# Designing a minibinder against a DUF4440 domain-containing protein

A tryptophan sits on a strand of the target, a DUF4440 domain-containing protein, in a site that also takes in loops and a helical surface. The binder is a 77-residue protein with two helices. Every structure here is modelled, and each gain or loss of binding is computed, not measured.

Target sequence: MNSQETVDSRIVDPARLPFAYADALNAGDADAVLALFHQDATMRTFTGEVLTDREALRAETVNSIAAQVRLTNKPRFTQIGGDTALIIVDWNLEATSPDGTRISPTGTTTAVARQSADGSWRFAVLNCQGTAGSPGWRTTELPAGER

Starting binder: PSLREIEEELRRQKARTKEELRDFEARVEERLRNSGGMSEEEARRYKEEARAEAQNYKDFIKLYDAMIEAVKEAQRQ

This is the structural model for those sequences.
């Protein structure tokens, strides 16, 4: 068995998780993407769908790769508290729609990472629509006050 | 979830996003019709910000199309 590629797939600094995710996704490596998530992790996708099982997560990853999206993450901050980290990045996708139009949607991810006993970090919650338009409590739009 | 179920969810999200864009554009138009109290510079900035946000909605709508096409291609195999 030779899984010792030149790519280090174990993440020991949670701030690196979003960049490892983008690298794996952009490389079309669905297994590498899935390895960045805890087994019980959940994800709100770039298009807003909430995924709560690993088969759904893999299917979404494969579809994103097939759609040839390219992800760029810009760090905002990471805050570590014990074995838990809050991660915020601003993202941009580049893609071509079926009608040939180049598009570049943007958004912000909020994520929670959890550290395992071996010191590695993985996503526990990845919310790719974490700042605006979030379902549920977004009806309050907290920064704008009650309207 | 099956590939068909994934496609249906993407289509629902696309429809919701189109509705949100229409509502957003309506609010922008109403604000500009009732622009009393805004300086010329404030109105210009508001329009620029509104255009950028509308474009982001439009980009999301087309992203749903790209994802839907990928799912449809997977269903063919």
């Amino acid at each position: 068995m030779n899984s010792q590629e030149t790519v280090d797939s174990r993440i020991v600094d949670p701030a690196r998780l979003p960049f490892a995710y983008a690298d794996a996704l952009n490389a079309g490596d669905a297994d590498a993407v899935l390895a960045l998530f805890h087994q019980d992790a959940t994800m709100r996708t770039f298009t807003g769908e909430v995924l709560t099982d690993r088969e759904a997560l893999r299917a979404e990853t494969v579809n994103s790769i097939a759609a040839q999206v390219r992800l760029t993450n810009k760090p905002r901050f990471t805050q570590i508290g014990g074995d838990t980290a809050l991660i915020i990045v601003d993202w941009n996708l580049e893609a071509t729609s079926p009608d040939g139009t180049r598009i570049s949607p943007t958004g912000t991810t909020t994520a929670v990472a959890r550290q395992s006993a071996d010191g590695s970090w993985r996503f526990a919650v990845l919310n790719c629509q974490g700042t605006a338009g979030s379902p549920g409590w977004r009806t309050t739009e907290l920064p704008a006050g009650e309207r | 979830p099956s590939l068909r179920e994934i496609e249906e969810e993407l289509r629902r999200q696309k429809a919701r996003t189109k509705e949100e864009l229409r509502d957003f554009e309506a609010r922008v138009e109403e604000r500009l019709r009732n622009s009393g109290g805004m300086s010329e510079e404030e109105a210009r900035r508001y329009k620029e910000e509104a255009r950028a946000e509308a474009q982001n909605y439009k980009d999301f709508i087309k992203l749903y199309d790209a994802m839907i096409e990928a799912v449809k291609e997977a269903q063919r195999q």

Each trial makes substitutions in the current lead, the best binder so far, beginning with the starting design.

## Trial 1

How is binding affected by P to V at position 1 with E to I at position 20? Negatively, the prediction says. The binder's terminal P1 rests against target A56, while E20, in its first helix, grazes target R138. The variant cannot be placed reliably, and neither substitution can be blamed alone.

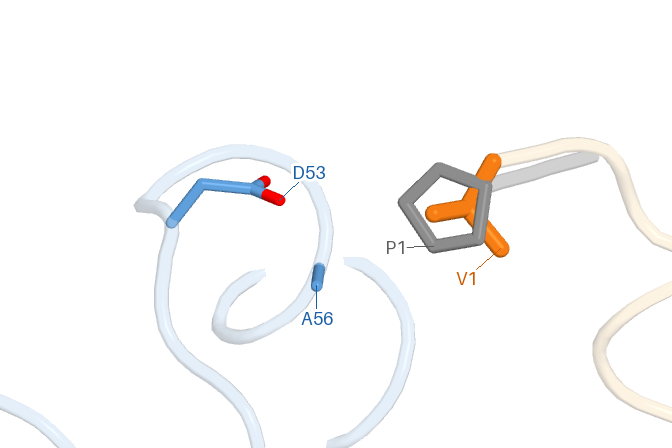
P to V at position 1, overlaid on the earlier pose, with the old side chain gray, the new one orange, and target D53 and A56 blue. Dashes in these pictures mark polar contacts in a single prediction; some don't hold up in repeat predictions, and the text doesn't count them.

## Trial 2

If we swap Y to D at position 64, does the binder hold on any differently? Yes, it is predicted to lose hold. Y64, in the binder's second helix, lies against target T47 and hydrogen-bonds to its backbone. The shorter aspartate may not replace those contacts in this setting, though its placement is uncertain.

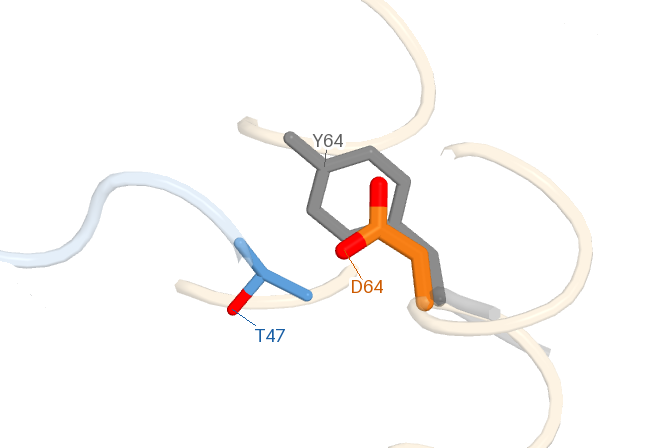
Y to D at position 64, overlaid on the earlier pose beside target T47.

## Trial 3

True or false: would Y to F at position 64 with E to Q at position 69 boost affinity? False; predicted affinity falls. Phenylalanine lacks the hydroxyl that bonds to target T47, and glutamine removes a charge beside target P98. Either could matter, and no dependable complex emerges to separate them.

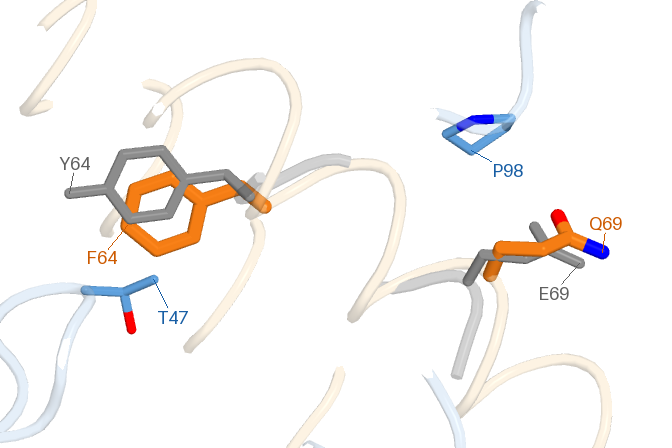
Y to F at position 64 and E to Q at position 69, with target T47 and P98.

## Trial 4

Is E to K at position 19 with M to Q at position 67 a gain-of-affinity pair? No, it reduces computed affinity. Binder E19 has no lasting target contact, whereas M67, in the second helix, leans on target N63 and S64. Polar glutamine may suit that spot less well, but its contacts are unresolved.

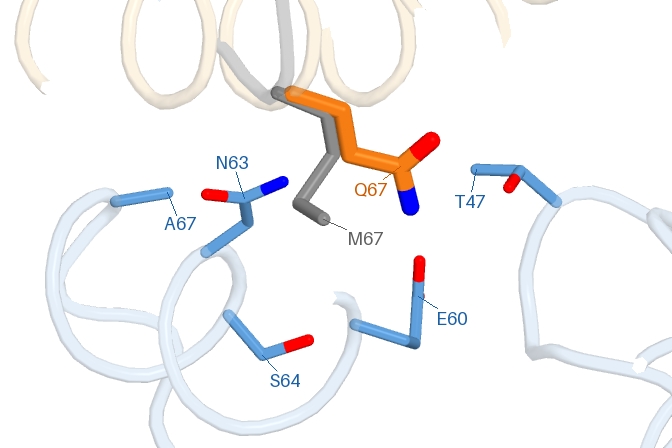
M to Q at position 67, overlaid on the earlier pose near target N63 and S64.

## Trial 5

What does K to Y at position 62 do to binding? It weakens it in the model. Binder K62 lies along target S97, T101 and I103 and forms a salt bridge with target D99. Tyrosine cannot supply that positive charge, which may be why the variant finds no clear fit.

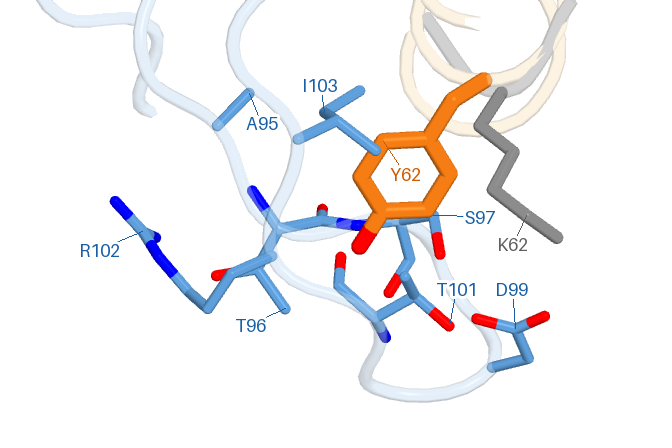
K to Y at position 62, overlaid on the earlier pose near target S97, D99, T101 and I103.

## Trial 6

With E to R at position 20, does the binder's grip change? Yes, its predicted grip loosens. Binder E20 only brushes target R138, and the variant's placement is unreliable. Repulsion between the two arginines is a plausible cause.

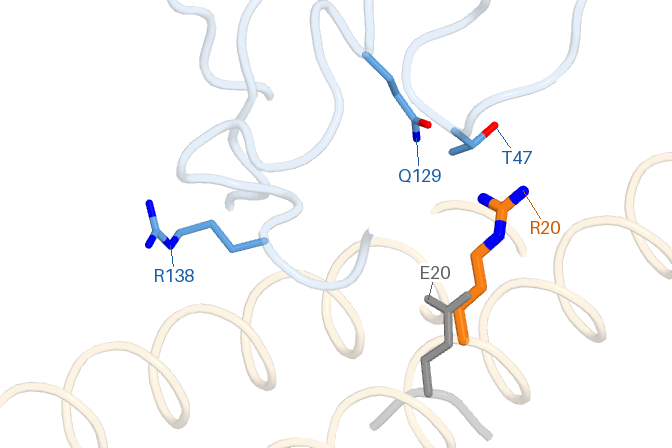
E to R at position 20, with target T47, Q129 and R138.

## Trial 7

True or false: would I to V at position 6 with D to M at position 59 raise affinity? False; computed affinity drops. Binder I6, in the first helix, scarcely reaches target A59 and N63, and valine is smaller still. Binder D59 meets target I103 and P105 and hydrogen-bonds to the backbone of S104, a bond methionine is unlikely to keep. The new contacts are unknown.

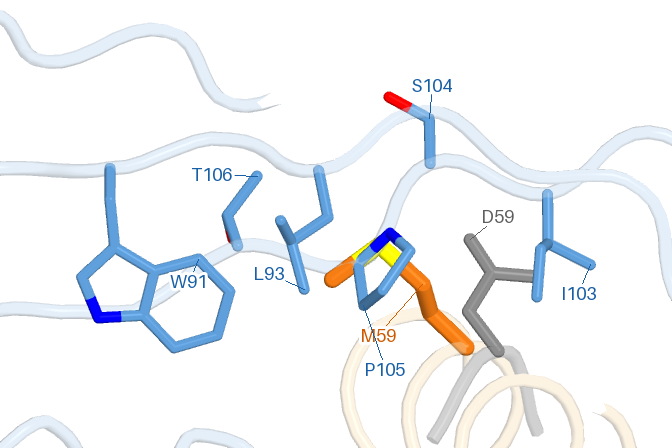
D to M at position 59, overlaid on the earlier pose near target I103, S104 and P105.

## Trial 8

Does D to E at position 23 with M to Q at position 67 gain affinity? No, modelled affinity declines, with no convincing placement. Binder D23 has no regular partner on the target. Glutamine at 67 now appears in two losing pairs, casting suspicion on its fit against target N63 and S64, though neither trial isolates it.

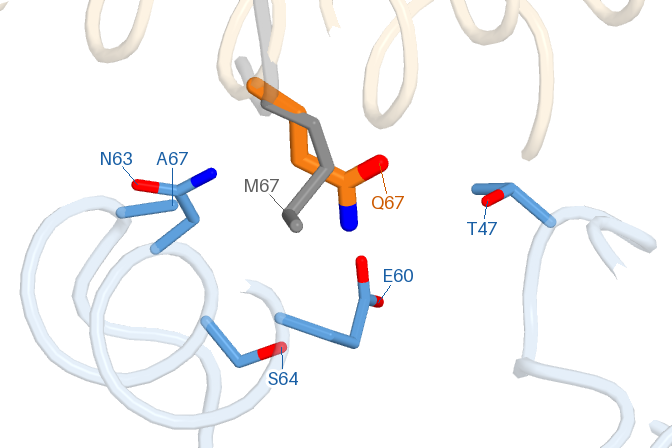
M to Q at position 67, overlaid on the earlier pose near target E60, N63 and S64.

## Trial 9

How does binding respond to F to Y at position 60 with A to E at position 66? It is predicted to suffer. Binder F60 nestles against target W91 and P105, while binder A66 skims target A67, T96 and P98. Both substitutions add polarity near nonpolar groups, a possible cost that the uncertain model cannot confirm.

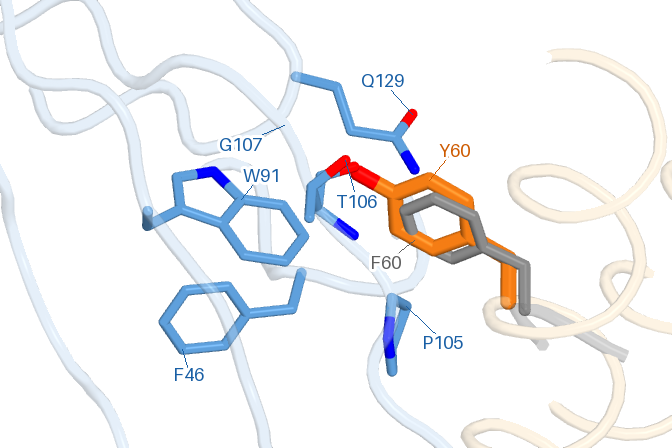
F to Y at position 60, overlaid on the earlier pose near target W91 and P105.

## Trial 10

If we swap N to G at position 56 and L to I at position 63, does the hold change? Yes, it is expected to weaken. Binder N56 hydrogen-bonds to the backbone of target T106, and binder L63 touches target T47 and L93. Glycine removes a side chain and isoleucine branches near the backbone, so either might disturb the contacts or the helix. No trustworthy arrangement results.

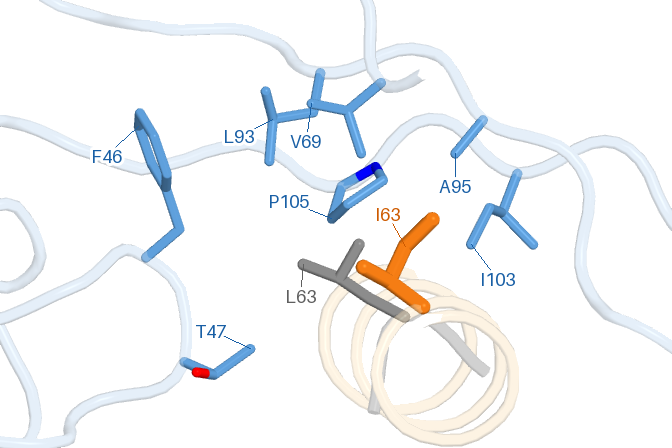
L to I at position 63, overlaid on the earlier pose near target T47 and L93.

## Trial 11

True or false: would Q to H at position 13 with L to V at position 63 improve affinity? False; predicted affinity goes down. Binder Q13 only grazes target T47. Valine may fall short of target T47 and L93, which leucine reaches, but neither new side chain can be located with confidence.

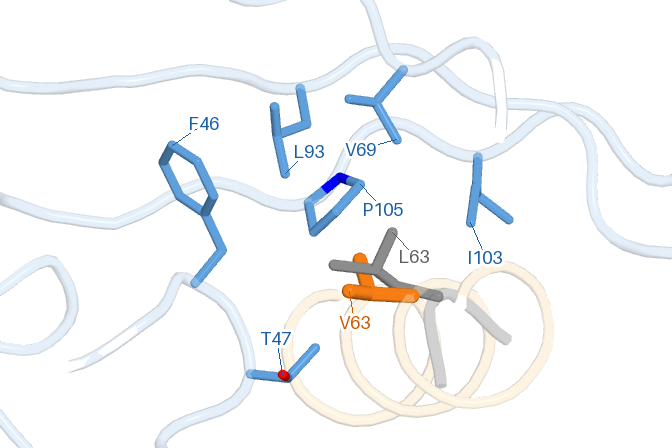
L to V at position 63, overlaid on the earlier pose near target T47 and L93.

## Trial 12

Is I to T at position 6 with L to R at position 63 a gain-of-affinity pair? No, computed affinity decreases, and the binding geometry is unclear. Two hydrophobic side chains give way to polar ones. A charge beside target L93 could be costly, as could threonine near target A59.

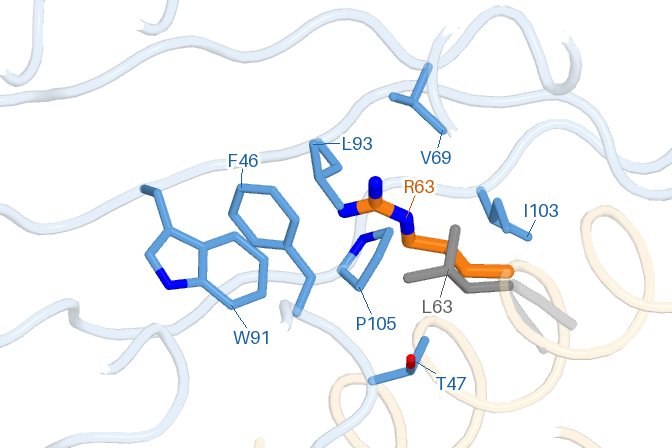
L to R at position 63, overlaid on the earlier pose near target T47, W91 and L93.

## Trial 13

How is binding affected by K to M at position 62 with D to Y at position 65? Negatively, by prediction. Methionine cannot keep the salt bridge to target D99, and tyrosine adds bulk where binder D65 meets target P98. With no reliable fit, the cause stays open. The starting design remains the current lead.

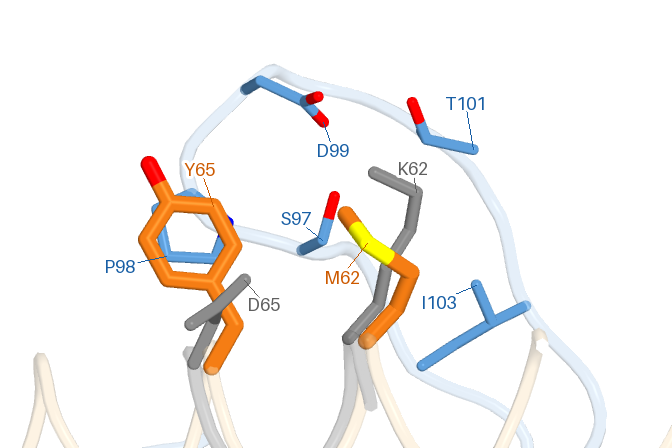
K to M at position 62 and D to Y at position 65, with target S97, P98 and D99.

## Trial 14

If we swap I to M at position 6 and R to E at position 45, does the binder hold on differently? Yes, it is predicted to hold far better, and both substitutions enter the current lead. M6 settles against target A59 and N63, which isoleucine hardly reaches, suggesting that a longer, flexible side chain fills the gap. Binder position 45 has no consistent target contact before or after, but its charge reversal may contribute too.

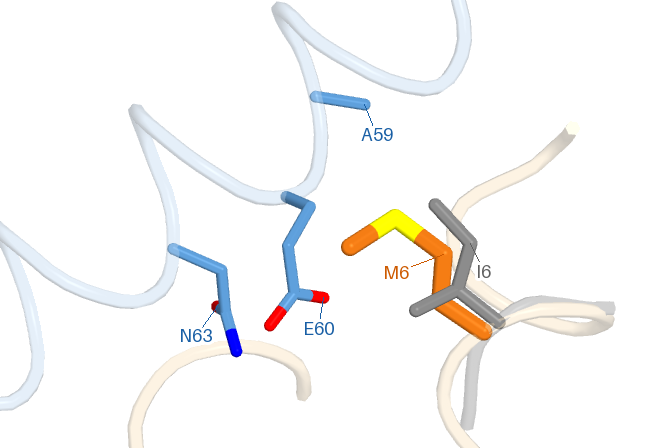
I to M at position 6, with target A59, E60 and N63.

## Trial 15

True or false: would E to R at position 20 boost this lead's affinity? False; predicted affinity drops sharply, so glutamate stays. Binder E20 has no persistent target contact here and the variant has no clear placement, so contacts do not explain the loss. Longer-range repulsion from target R138 remains possible.

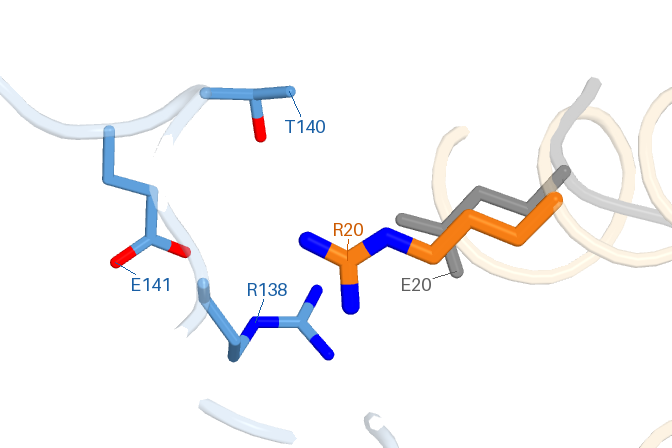
E to R at position 20, overlaid on the earlier pose with target R138, T140 and E141.

## Trial 16

Is M to L at position 67 a gain-of-affinity substitution? Yes, modelled affinity improves, and leucine joins the current lead. Position 67 keeps its backbone hydrogen bond to target N63 but stops packing against N63 and S64. Binder Q13 gains a hydrogen bond to target T47, while binder L10 and L63 lose contact with target T47 and L93, respectively. This mixed exchange does not clearly explain the gain.

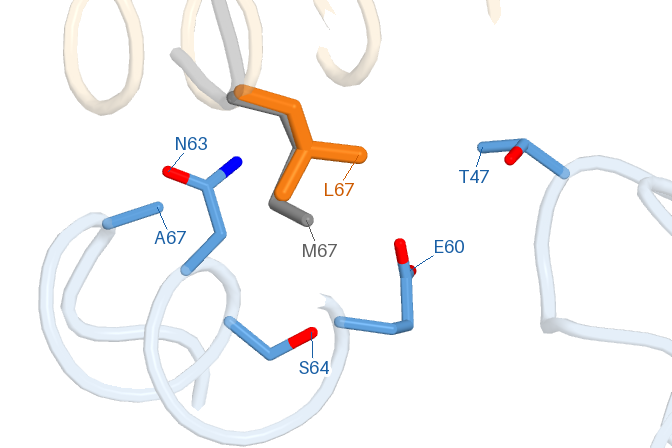
M to L at position 67, with target T47, N63 and S64.

## Trial 17

How is binding affected by F to L at position 60 with Y to D at position 64? Positively, the prediction says, and both are kept. L60 retains contact with target P105 but gives up W91 and P135. D64 still touches target T47, hydrogen-bonding to that residue in place of tyrosine's bond to its backbone.

The binder also shifts. Its Q13 now bonds to the backbone of target T47 and touches G48, its R31 reaches target L142, and its D59 lets go of target S104. Aspartate at 64 loses on its own in trial 2, so its value seems to depend on L60, the earlier substitutions, or both.

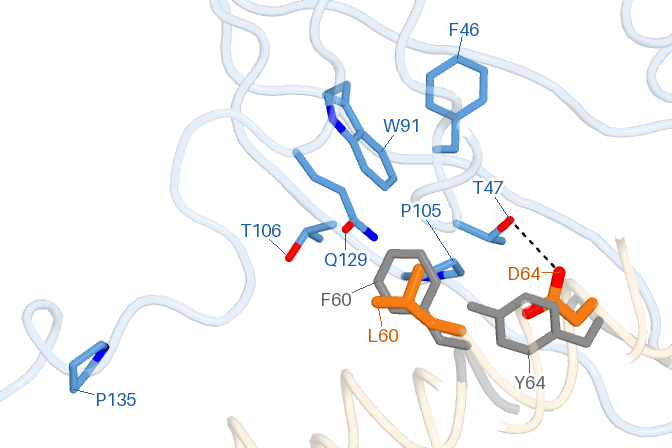
F to L at position 60 and Y to D at position 64, with target T47, W91, P105 and P135.

## What the target wants

The best design overall comes from trial 17. It carries M6, E45, L60, D64 and L67, and is predicted to bind far better than the start, with a confidently modelled interface.

Final binder: PSLREMEEELRRQKARTKEELRDFEARVEERLRNSGGMSEEEAREYKEEARAEAQNYKDLIKLDDALIEAVKEAQRQ

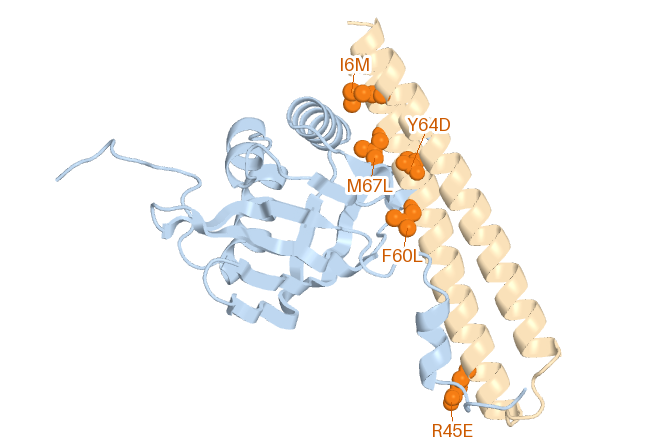
The final complex, with the target pale blue, the binder pale orange, and side chains that differ from the start as orange spheres.

The binder's second helix carries much of the interface. Its N56 bonds to the backbone of target T106, its D59, L60 and K62 cover the patch around target I103 and P105, and its L63 and D64 meet target T47. From the first helix, M6 rests on target A59 and N63, and Q13 bonds to the target backbone at T47 and E49.

The predictions favor a long hydrophobic side chain at binder position 6 (tested alongside E45), glutamate at 20, lysine at 62, and leucine at 63 and 67. They favor the smaller L60 and hydrogen-bonding D64 as a pair in the improved design. They disfavor arginine at 20, tyrosine at 62, and aspartate at 64 alone in the starting design. Glutamine at 67 and isoleucine, valine or arginine at 63 also look worth avoiding, though each is tested only alongside another substitution.